# Reading a nanobody interface on an aspartate/glutamate racemase family protein

Target, an aspartate/glutamate racemase family protein from Chelonobacter oris (possibly one domain of it): MKTIGVIGGMSPESTALYYSKINRGVNLYLGKNHSADLLLHSVDFETIVELQKNGEWVQAGQLLAQSAVMLEKMGADGLLLAA
Starting binder, a nanobody: QVQLQESGGGLVQAGGSLRLSCAASGHTFFFIGMGWFRQAPGKEREFVGAINLFLGRKSYADSVKDRFTISRDNAKNTVYLEMNNLKPEDTAVYYCAASNFFVKVGFSPDDMQYWGQGTQVTVSS

Co-folded model of the target and the binder:
Amino acid sequence: MKTIGVIGGMSPESTALYYSKINRGVNLYLGKNHSADLLLHSVDFETIVELQKNGEWVQAGQLLAQSAVMLEKMGADGLLLAA
Amino acid sequence: QVQLQESGGGLVQAGGSLRLSCAASGHTFFFIGMGWFRQAPGKEREFVGAINLFLGRKSYADSVKDRFTISRDNAKNTVYLEMNNLKPEDTAVYYCAASNFFVKVGFSPDDMQYWGQGTQVTVSS
């Protein structure tokens, strides 16, 4: 079973929908009571919104890259950006 | 609205080299994976290779591994495909594609959310 890393929180509400869709997709593929082996880093949405409003796209990208590094170190075999 | 534009295709002799570019514009902040597919006449669109835009991890189809290299220029939102030791079977329309996820094992066309228009690569013997 592969572990999927999810960068989420943008928004928290959309991330909840991704969580459900990922688990549903895994269950449809594998059957029984299978669900996703999933790591989620839910960032603070206001931090991203403020950087985007100020045009600080490089800094916003750096925050998401830090999330990606952390998730890979924790064992994620794939990455999804839930936005 | 996201747009992907390929360039650099053309005619090249077998054994030669060619560099394709894919420039991304629009709301590209949410891309994790960018890469290349190709479609030869009479065949299905197949995965060539992709790069993780946050980590720099790369994935290649076995048929092109060791001959093709993907790279990127984050300053220009551009991904490149350097194709070396080209063979007639590499003849195809090459498509740039982007996704909000990345896995190292490779991709199918259904995994991609955005596509370019394609650029023709023809390798003559």
């Amino acid at each position: 079973m592969k572990t999927i890393g999810v960068i989420g929180g943008m928004s928290p509400e959309s991330t909840a929908l991704y969580y459900s869709k990922i688990n549903r997709g895994v269950n449809l593929y594998l059957g029984k009571n299978h669900s996703a082996d999933l790591l989620l880093h839910s960032v603070d949405f206001e931090t991203i919104v403020e950087l985007q409003k100020n045009g600080e796209w490089v800094q916003a990208g750096q925050l998401l890259a830090q999330s990606a590094v952390m998730l890979e170190k924790m064992g994620a075999d794939g990455l999804l950006l839930a936005a | 609205q996201v747009q992907l534009q390929e360039s650099g295709g053309g005619l090249v002799q077998a054994g030669g080299s060619l560099r394709l570019s894919c420039a991304a514009s629009g709301h590209t902040f949410f891309f994790i994976g960018m890469g290349w597919f190709r479609q030869a006449p009479g065949k299905e669109r197949e995965f060539v290779g992709a790069i993780n835009l946050f980590l720099g991890r790369k994935s290649y189809a076995d048929s092109v591994k060791d001959r093709f290299t993907i790279s990127r220029d984050n300053a220009k939102n551009t991904v490149y495909l350097e194709m070396n030791n080209l063979k007639p079977e590499d003849t195809a329309v090459y498509y740039c594609a982007a996704s909000n996820f990345f896995v190292k094992v490779g991709f199918s066309p259904d995994d991609m959310q955005y596509w370019g228009q394609g650029t023709q690569v023809t390798v003559s013997s």

Enzymes of this family interconvert mirror-image forms of amino acids. Every structure here is a computed model, and every verdict on whether a mutation strengthens, weakens or preserves binding is computed too, not measured. Binder residues are numbered sequentially along the chain shown.

The site on the target is mostly greasy. Helical residues W57, A60, L64, A65, A68 and V69 offer hydrophobic surface, with acidic E72 at one side. Beside them runs a strand, L79, L80 and L81, followed by A83. Y18 adds a polar group.

The starting nanobody meets this site with three loops. In CDR1, F29 sits against W57, A60 and L64, F30 against L81 and A83, and I32 against the leucine strand. In CDR2, F54 and L55 cover the helix while R57 forms a salt bridge with E72. In CDR3, F101 rests on L80, and the backbones of N100 and F102 hydrogen-bond with those of L81 and L79. The N100 side chain also hydrogen-bonds to Y18 and to the backbone of L81.

Each variant below changes the working design, meaning the best one so far. Try to answer each question before reading on.

## 1. F30Y/N100D/F102V

Would F30Y/N100D/F102V hurt how this binder sticks to the target? F30 touches L81 and A83, N100 bonds to Y18 and L81, and F102 makes a backbone bond to L79.

Prediction: Yes, it's predicted to hurt, so the working design stays as it is. Y30 keeps its neighbors and both backbone bonds survive, but D100 loses the side-chain bonds to Y18 and L81. Swapping a neutral amide for a negative charge may explain part of the drop, though the three mutations aren't separated.

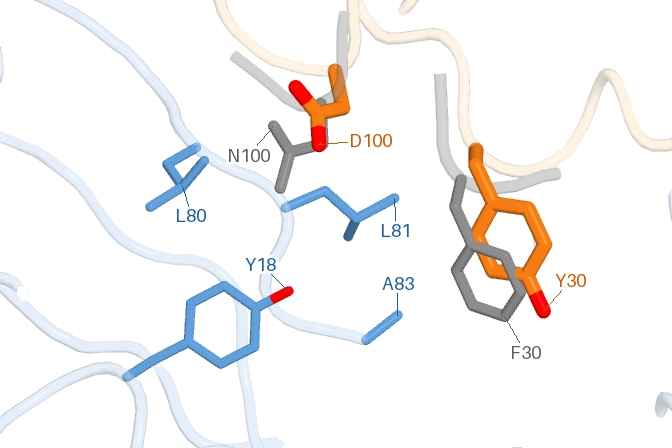
Close-up of N100D and F30Y near target residues Y18, L80, L81 and A83, with old side chains gray, new ones orange and the target blue. Only one of the repeated predictions is pictured each time, with dashes for its possible hydrogen bonds; only those that persist from model to model count as bonds in the text.

## 2. I32D/F101S

Rate I32D/F101S as positive, negative, or null for affinity. I32 lies against L79, L80 and L81, and F101 against L80.

Prediction: Negative, most likely, and by a large margin; neither mutation is kept. The model no longer places the binder reliably, so there are no new contacts to interpret. Putting a charge and a small polar group where two greasy side chains met leucines is a likely reason.

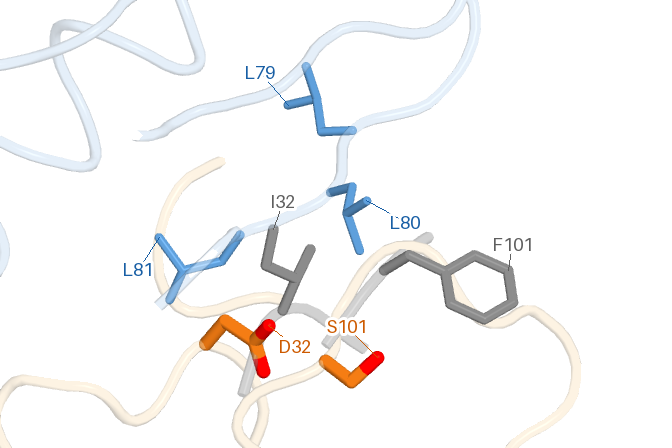
Close-up of I32D and F101S beside target residues L79, L80 and L81.

## 3. F54Y/R57S/N100H/F101T

In a hypothetical where the working design acquires F54Y/R57S/N100H/F101T, which direction would binding move? F54 covers L64, A65, A68 and L81, R57 pairs with E72, N100 bonds to Y18 and L81, and F101 touches L80.

Prediction: Downward, most likely, and the variant is dropped. Y54 holds the helix but leaves L81, S57 has no lasting contact, and H100 and T101 only graze the strand. The combined loss of hydrogen bonds and greasy contact probably matters, but no single mutation can be blamed.

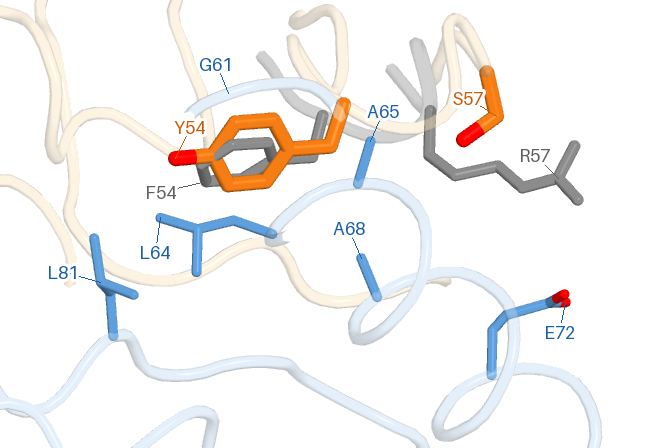
Close-up of F54Y and R57S near target residues G61, L64, A65, A68, E72 and L81.

## 4. F29G/I32A/N100D

What happens to binding if we go with F29G/I32A/N100D? F29 touches W57, A60 and L64, I32 touches all three strand leucines, and N100 bonds to Y18 and L81.

Prediction: Binding gets much weaker, and the working design is unchanged. Again the model can't settle on a dependable placement. F29G and I32A both strip away hydrophobic bulk facing a hydrophobic surface, which is a plausible cause, with N100D perhaps adding to it.

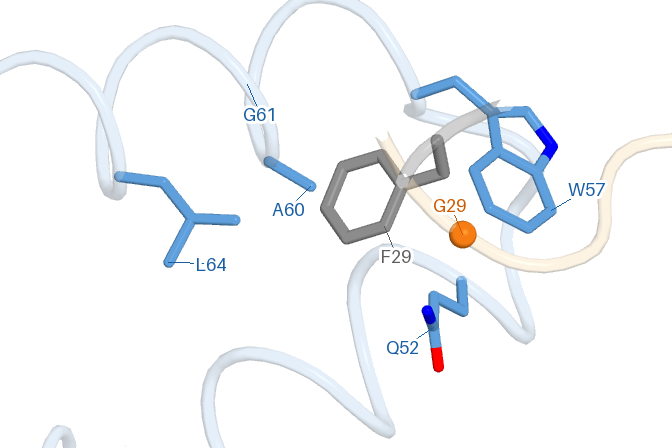
Close-up of F29G near target residues Q52, W57, A60, G61 and L64.

## 5. F54L/F102W

Does F54L/F102W leave binding unchanged? F54 covers L64, A65, A68 and L81, while F102 contributes its backbone bond to L79.

Prediction: No, binding is expected to go up, and the working design now carries L54 and W102. L54 touches only L64 and A68, and W102 keeps the backbone bond. Nearby, N100 gains contact with L81 and F101 with L79, while L55 loses E72 and L79. Leucine stays hydrophobic in a smaller shape, which may suit the helix, but the pair can't be untangled.

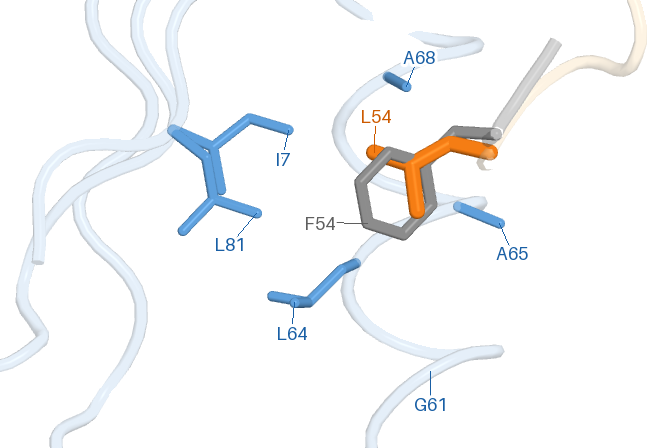
Close-up of F54L near target residues I7, G61, L64, A65, A68 and L81.

## 6. L55K/R57I

Would L55K/R57I hurt how this binder sticks to the target? L55 now lies on A68 and V69, and R57 holds its salt bridge with E72.

Prediction: Yes, it's predicted to hurt badly, and both mutations are discarded. K55 forms its own salt bridge with E72 and still touches V69, while I57 finds no steady partner and L54 loses A68. A positive charge has been moved rather than removed, so the likely cost is burying lysine where a greasy residue sat.

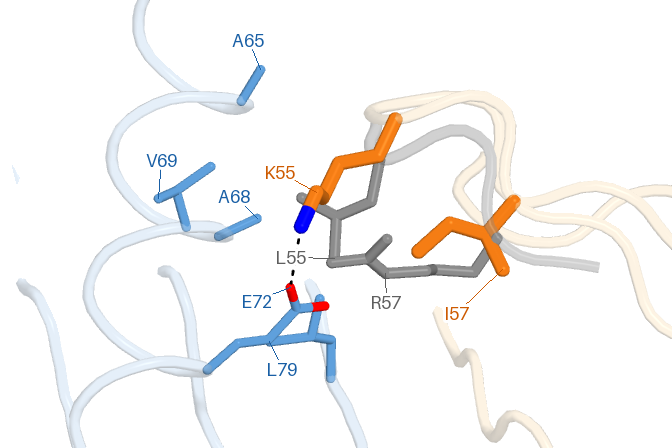
Close-up of L55K and R57I near target residues A65, A68, V69, E72 and L79.

## 7. F29Y/N100S

Rate F29Y/N100S as positive, negative, or null for affinity. F29 touches W57, A60 and L64; N100 bonds to Y18 and L81 and also rests on L81.

Prediction: Negative, most likely, so the working design stays put. Y29 keeps only W57, and S100 keeps its backbone bond and contact with L81 but loses both side-chain bonds. L55 regains E72, which evidently doesn't compensate in the model. Serine's shorter side chain may simply reach less far.

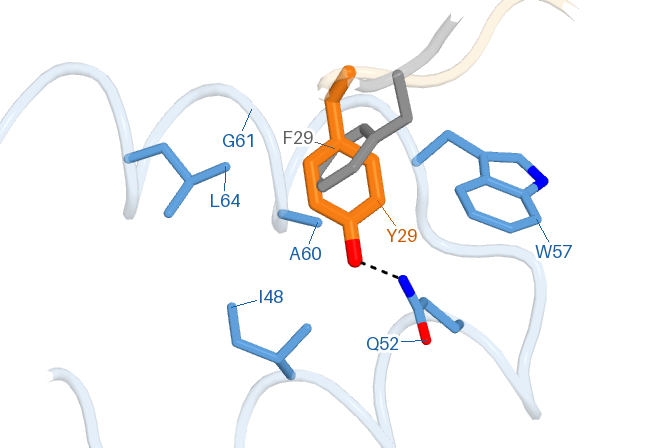
Close-up of F29Y near target residues I48, Q52, W57, A60, G61 and L64.

## 8. F30G/N100D/W102F

In a hypothetical where the working design acquires F30G/N100D/W102F, which direction would binding move? F30 touches M10, L81 and A83, N100 bonds to Y18 and L81, and W102 makes its backbone bond to L79.

Prediction: Downward, most likely; nothing is carried forward. G30 hardly reaches the target. D100 keeps a bond to Y18 and the backbone bond to L81, but not the side-chain bond to L81's backbone. F29 and V103 gain contacts, while I32, L54 and L55 each lose one. The contacts are mixed and don't show which mutation is responsible.

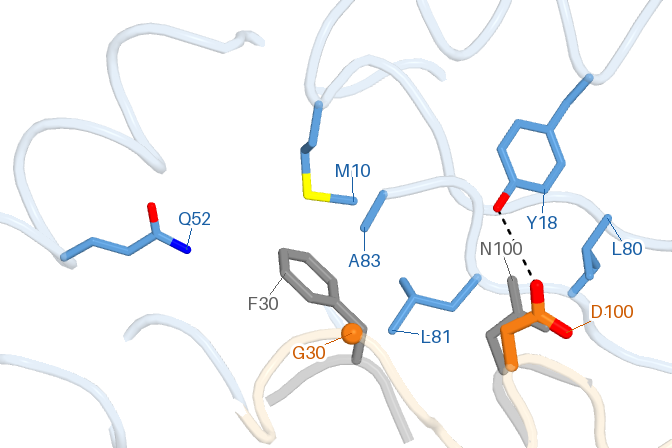
Close-up of N100D and F30G near target residues M10, Y18, Q52, L80, L81 and A83.

## 9. F29R/F30I

What happens to binding if we go with F29R/F30I? F29 touches W57, A60 and L64, and F30 touches M10, L81 and A83.

Prediction: Binding gets weaker, and the variant is set aside. R29 stays on W57 but leaves A60 and L64, and I30 only skims L81 and A83. I32 and N100 also lose strand contacts. Placing a charged side chain against greasy helix residues is a reasonable suspect, though F30I changes alongside it.

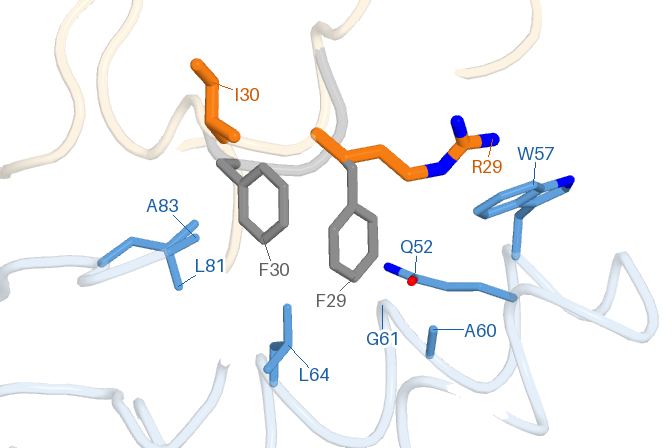
Close-up of F29R and F30I near target residues Q52, W57, A60, G61, L64, L81 and A83.

## 10. I32V/N100P

Does I32V/N100P leave binding unchanged? I32 touches L79, L80 and L81, and N100 bonds to Y18 and L81.

Prediction: Yes, roughly unchanged, so the working design keeps I32 and N100. V32 touches only L81. P100 loses the side-chain bonds yet keeps the backbone bond to L81 and gains L80, while L55 picks up E72 and L79. Valine is still hydrophobic, and the new greasy contacts may offset what is lost.

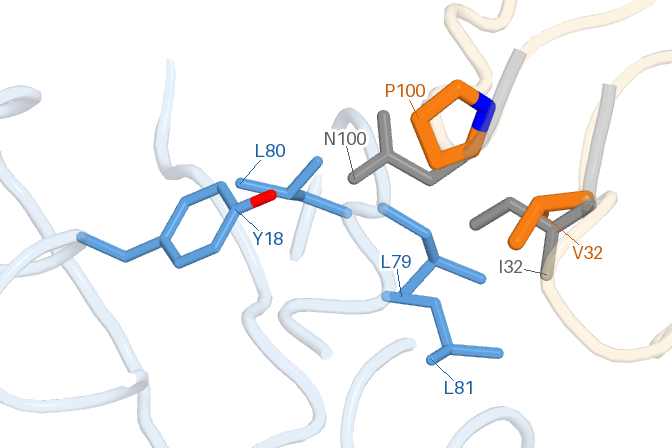
Close-up of N100P and I32V near target residues Y18, L79, L80 and L81.

## 11. L54T/F101M

Would L54T/F101M hurt how this binder sticks to the target? L54 lies on L64 and A68, and F101 on M1, L79 and L80.

Prediction: Yes, weaker binding is expected, and neither mutation is adopted. T54 touches only A65, and M101 only L80. Threonine is smaller and more polar than leucine, and methionine lacks phenylalanine's aromatic ring; either change, or both, could account for the loss.

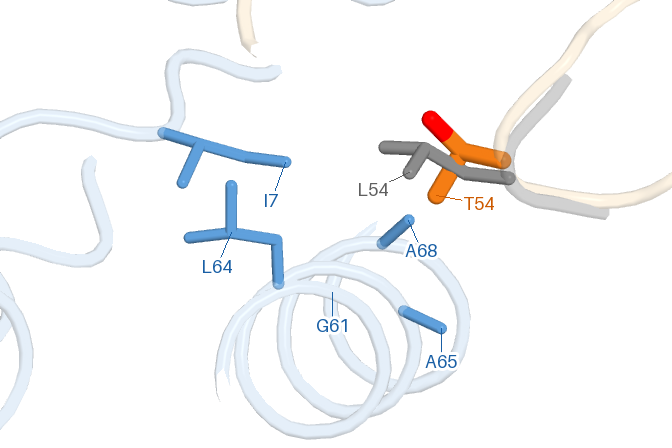
Close-up of L54T near target residues I7, G61, L64, A65 and A68.

## 12. L55Y

Rate L55Y as positive, negative, or null for affinity. L55 lies on A68 and V69, and this mutation is made alone.

Prediction: Negative, most likely, and L55 remains. Yet Y55 appears to gain: it keeps A68 and V69, adds E72 and L79, and hydrogen-bonds to E72. The contacts don't explain the drop. Perhaps a bulkier, more polar side chain carries a cost here that a contact tally misses.

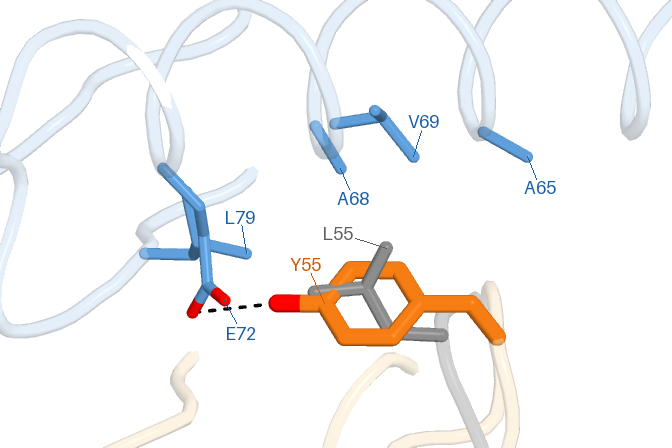
Close-up of L55Y near target residues A65, A68, V69, E72 and L79.

## 13. F31L

In a hypothetical where the working design acquires F31L, which direction would binding move? F31 has no steady contact with the target, and it is the only residue changed.

Prediction: Upward, most likely, so L31 joins the working design. L31 has no steady contact either, and N100 and F101 each lose a touch on the strand. The gain can be credited to F31L, but the contacts offer no reason for it.

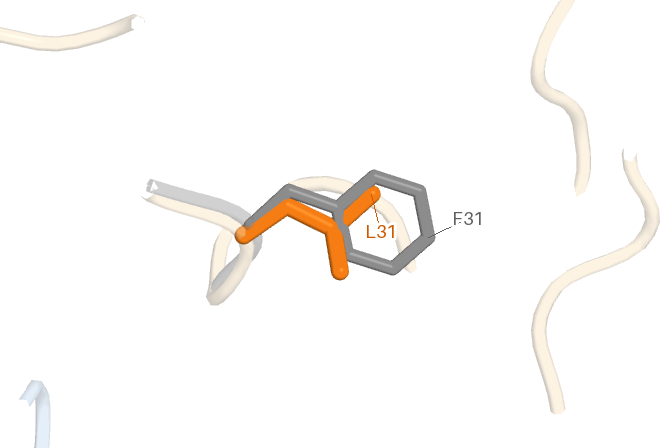
Close-up of F31L, with no target residue close enough to be drawn.

## 14. F30G/V103R

What happens to binding if we go with F30G/V103R? F30 touches L81 and A83, while V103 brushes M1, D77 and G78.

Prediction: It improves, and G30 and R103 are carried forward. G30 hardly meets L81, R103 grazes D77 and G78, and F101 gains G78 and L79. I32, L54 and L55 each lose a contact. A positive charge near acidic D77 may help, but F30G could contribute as well.

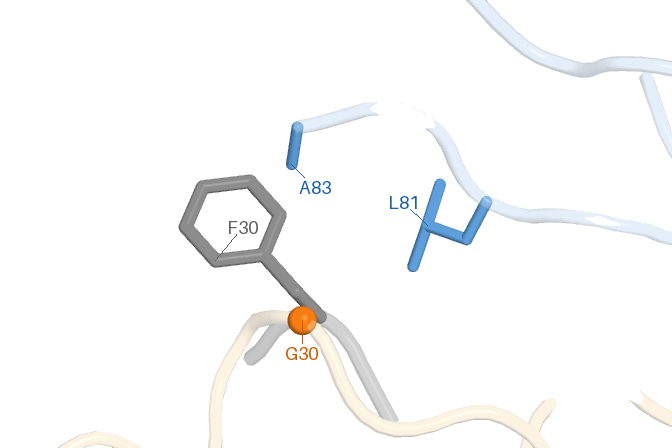
Close-up of F30G near target residues L81 and A83.

## 15. G33A/R57T/V105S

Does G33A/R57T/V105S leave binding unchanged? R57 holds the salt bridge with E72; G33 and V105 have no steady target contact.

Prediction: No, binding is predicted to go up, and A33, T57 and S105 enter the working design. None of the three new residues holds the target, L55 loses E72, and W102 gains L79. The salt bridge seems dispensable in this setting, but the contacts don't reveal where the improvement comes from.

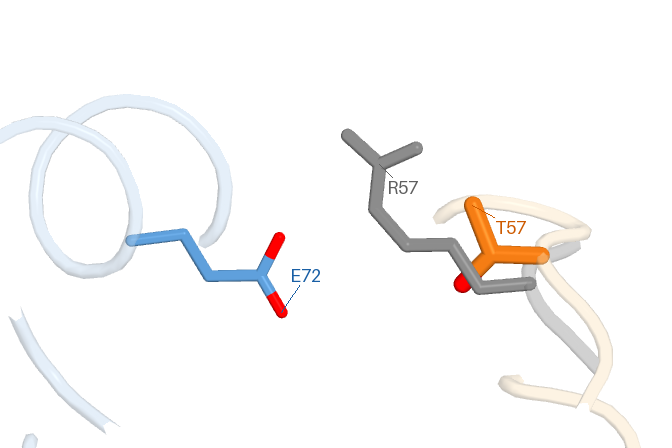
Close-up of R57T near target residue E72.

## 16. L55Q/W102Y

Would L55Q/W102Y hurt how this binder sticks to the target? L55 lies on A65 and A68; W102 touches L79 as well as making its backbone bond there.

Prediction: Yes, it's predicted to hurt, so L55 and W102 stay. Q55 holds A68 and gains a hydrogen bond to E72, while Y102 keeps only the backbone bond. F101 gains M1. Polar glutamine on a greasy patch and the smaller ring at 102 are both possible causes.

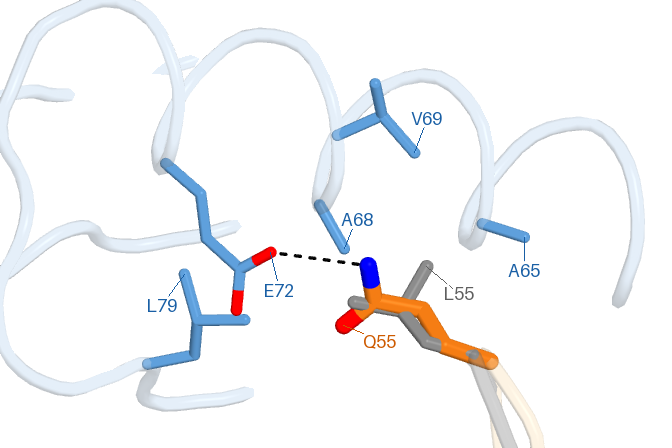
Close-up of L55Q near target residues A65, A68, V69, E72 and L79.

## 17. M34V/K58T/F107M/S108R

Rate M34V/K58T/F107M/S108R as positive, negative, or null for affinity. None of the four original residues has a steady contact with the target.

Prediction: Positive, most likely, and all four mutations are kept. The new residues don't touch the target either, but L54 gains A68, L55 gains V69 and F101 gains M1. The effect may be indirect, through the residues that do make contact; which mutation matters is unknown.

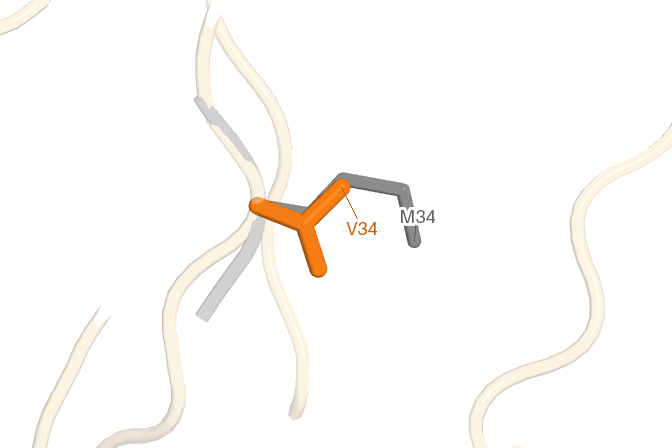
Close-up of M34V, with no target residue close enough to be drawn.

## 18. L31M

In a hypothetical where the working design acquires L31M, which direction would binding move? L31 only grazes L81, and it changes alone.

Prediction: Probably nowhere; it stays flat, and L31 is retained. M31 grazes L81 in the same way. Both side chains are hydrophobic and of similar size, which fits the lack of change.

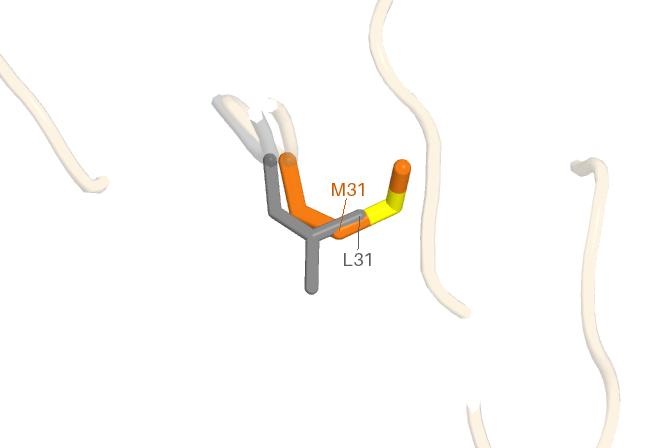
Close-up of L31M, with no target residue close enough to be drawn.

## 19. F29L/F101I

What happens to binding if we go with F29L/F101I? F29 touches W57, and F101 reaches M1, G78, L79 and L80.

Prediction: Binding gets weaker, and both phenylalanines stay. L29 keeps W57, but I101 only skims L79 and L80. L54 loses A68, and K104 loses a backbone bond with D77. Isoleucine is smaller and has no aromatic ring, a likely contributor at 101.

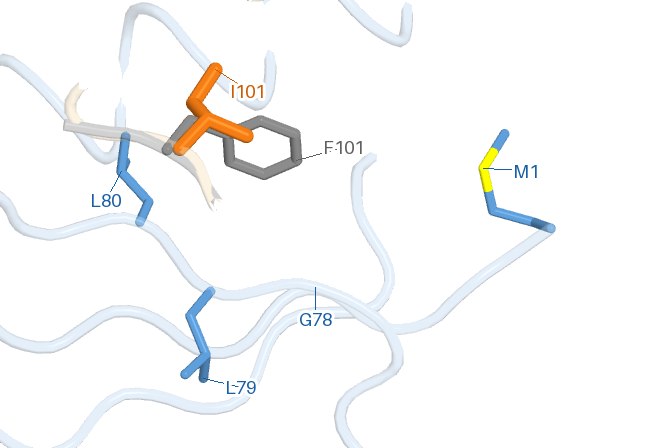
Close-up of F101I near target residues M1, G78, L79 and L80.

## The final design

The best design overall is the one the working design reached with M34V/K58T/F107M/S108R. It is predicted to bind far better than the starting nanobody, through a confidently modelled interface.

Final binder: QVQLQESGGGLVQAGGSLRLSCAASGHTFGLIAVGWFRQAPGKEREFVGAINLLLGTTSYADSVKDRFTISRDNAKNTVYLEMNNLKPEDTAVYYCAASNFWRKSGMRPDDMQYWGQGTQVTVSS

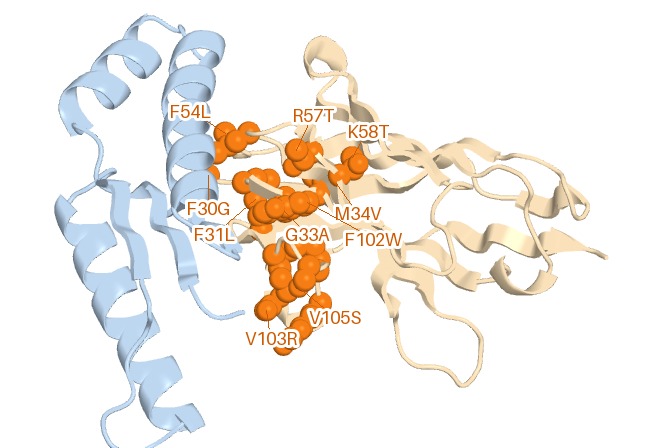
The whole final complex, with the target pale blue, the binder pale orange, and the side chains that differ from the start shown as orange spheres.

## What this target wants from a binder

The predictions favor a greasy core with a few well-placed polar links. At 29, phenylalanine against W57 is the safest choice: glycine, tyrosine, arginine and leucine all appear in weaker variants, though always with another mutation. At 32, keep a hydrophobic side chain of some size. Isoleucine serves, valine looks tolerable, and aspartate and alanine appear only in large predicted losses.

On the helix, leucine is favored at 54 and 55. Position 55 gives the clearest warning, since tyrosine alone is predicted to weaken binding despite extra contacts. Lysine and glutamine also reach E72 there, in variants that fare worse. Chasing E72 from 55 is therefore unpromising, and the salt bridge from R57 appears expendable.

In CDR3, the predictions favor phenylalanine at 101, facing L79 and L80; serine, threonine, methionine and isoleucine all accompany losses. N100 combines side-chain bonds with a backbone bond to L81. Aspartate, histidine and serine are best avoided there, while proline may be tolerated. Tryptophan at 102 is the favored partner for L79, although its benefit is never isolated.

Finally, contact counts are an imperfect guide. Glycine at 30 appears in both a weaker and a stronger variant, so phenylalanine isn't essential there. Leucine at 31 is predicted to help with no steady contact at all. Residues away from the target deserve testing too, ideally one at a time.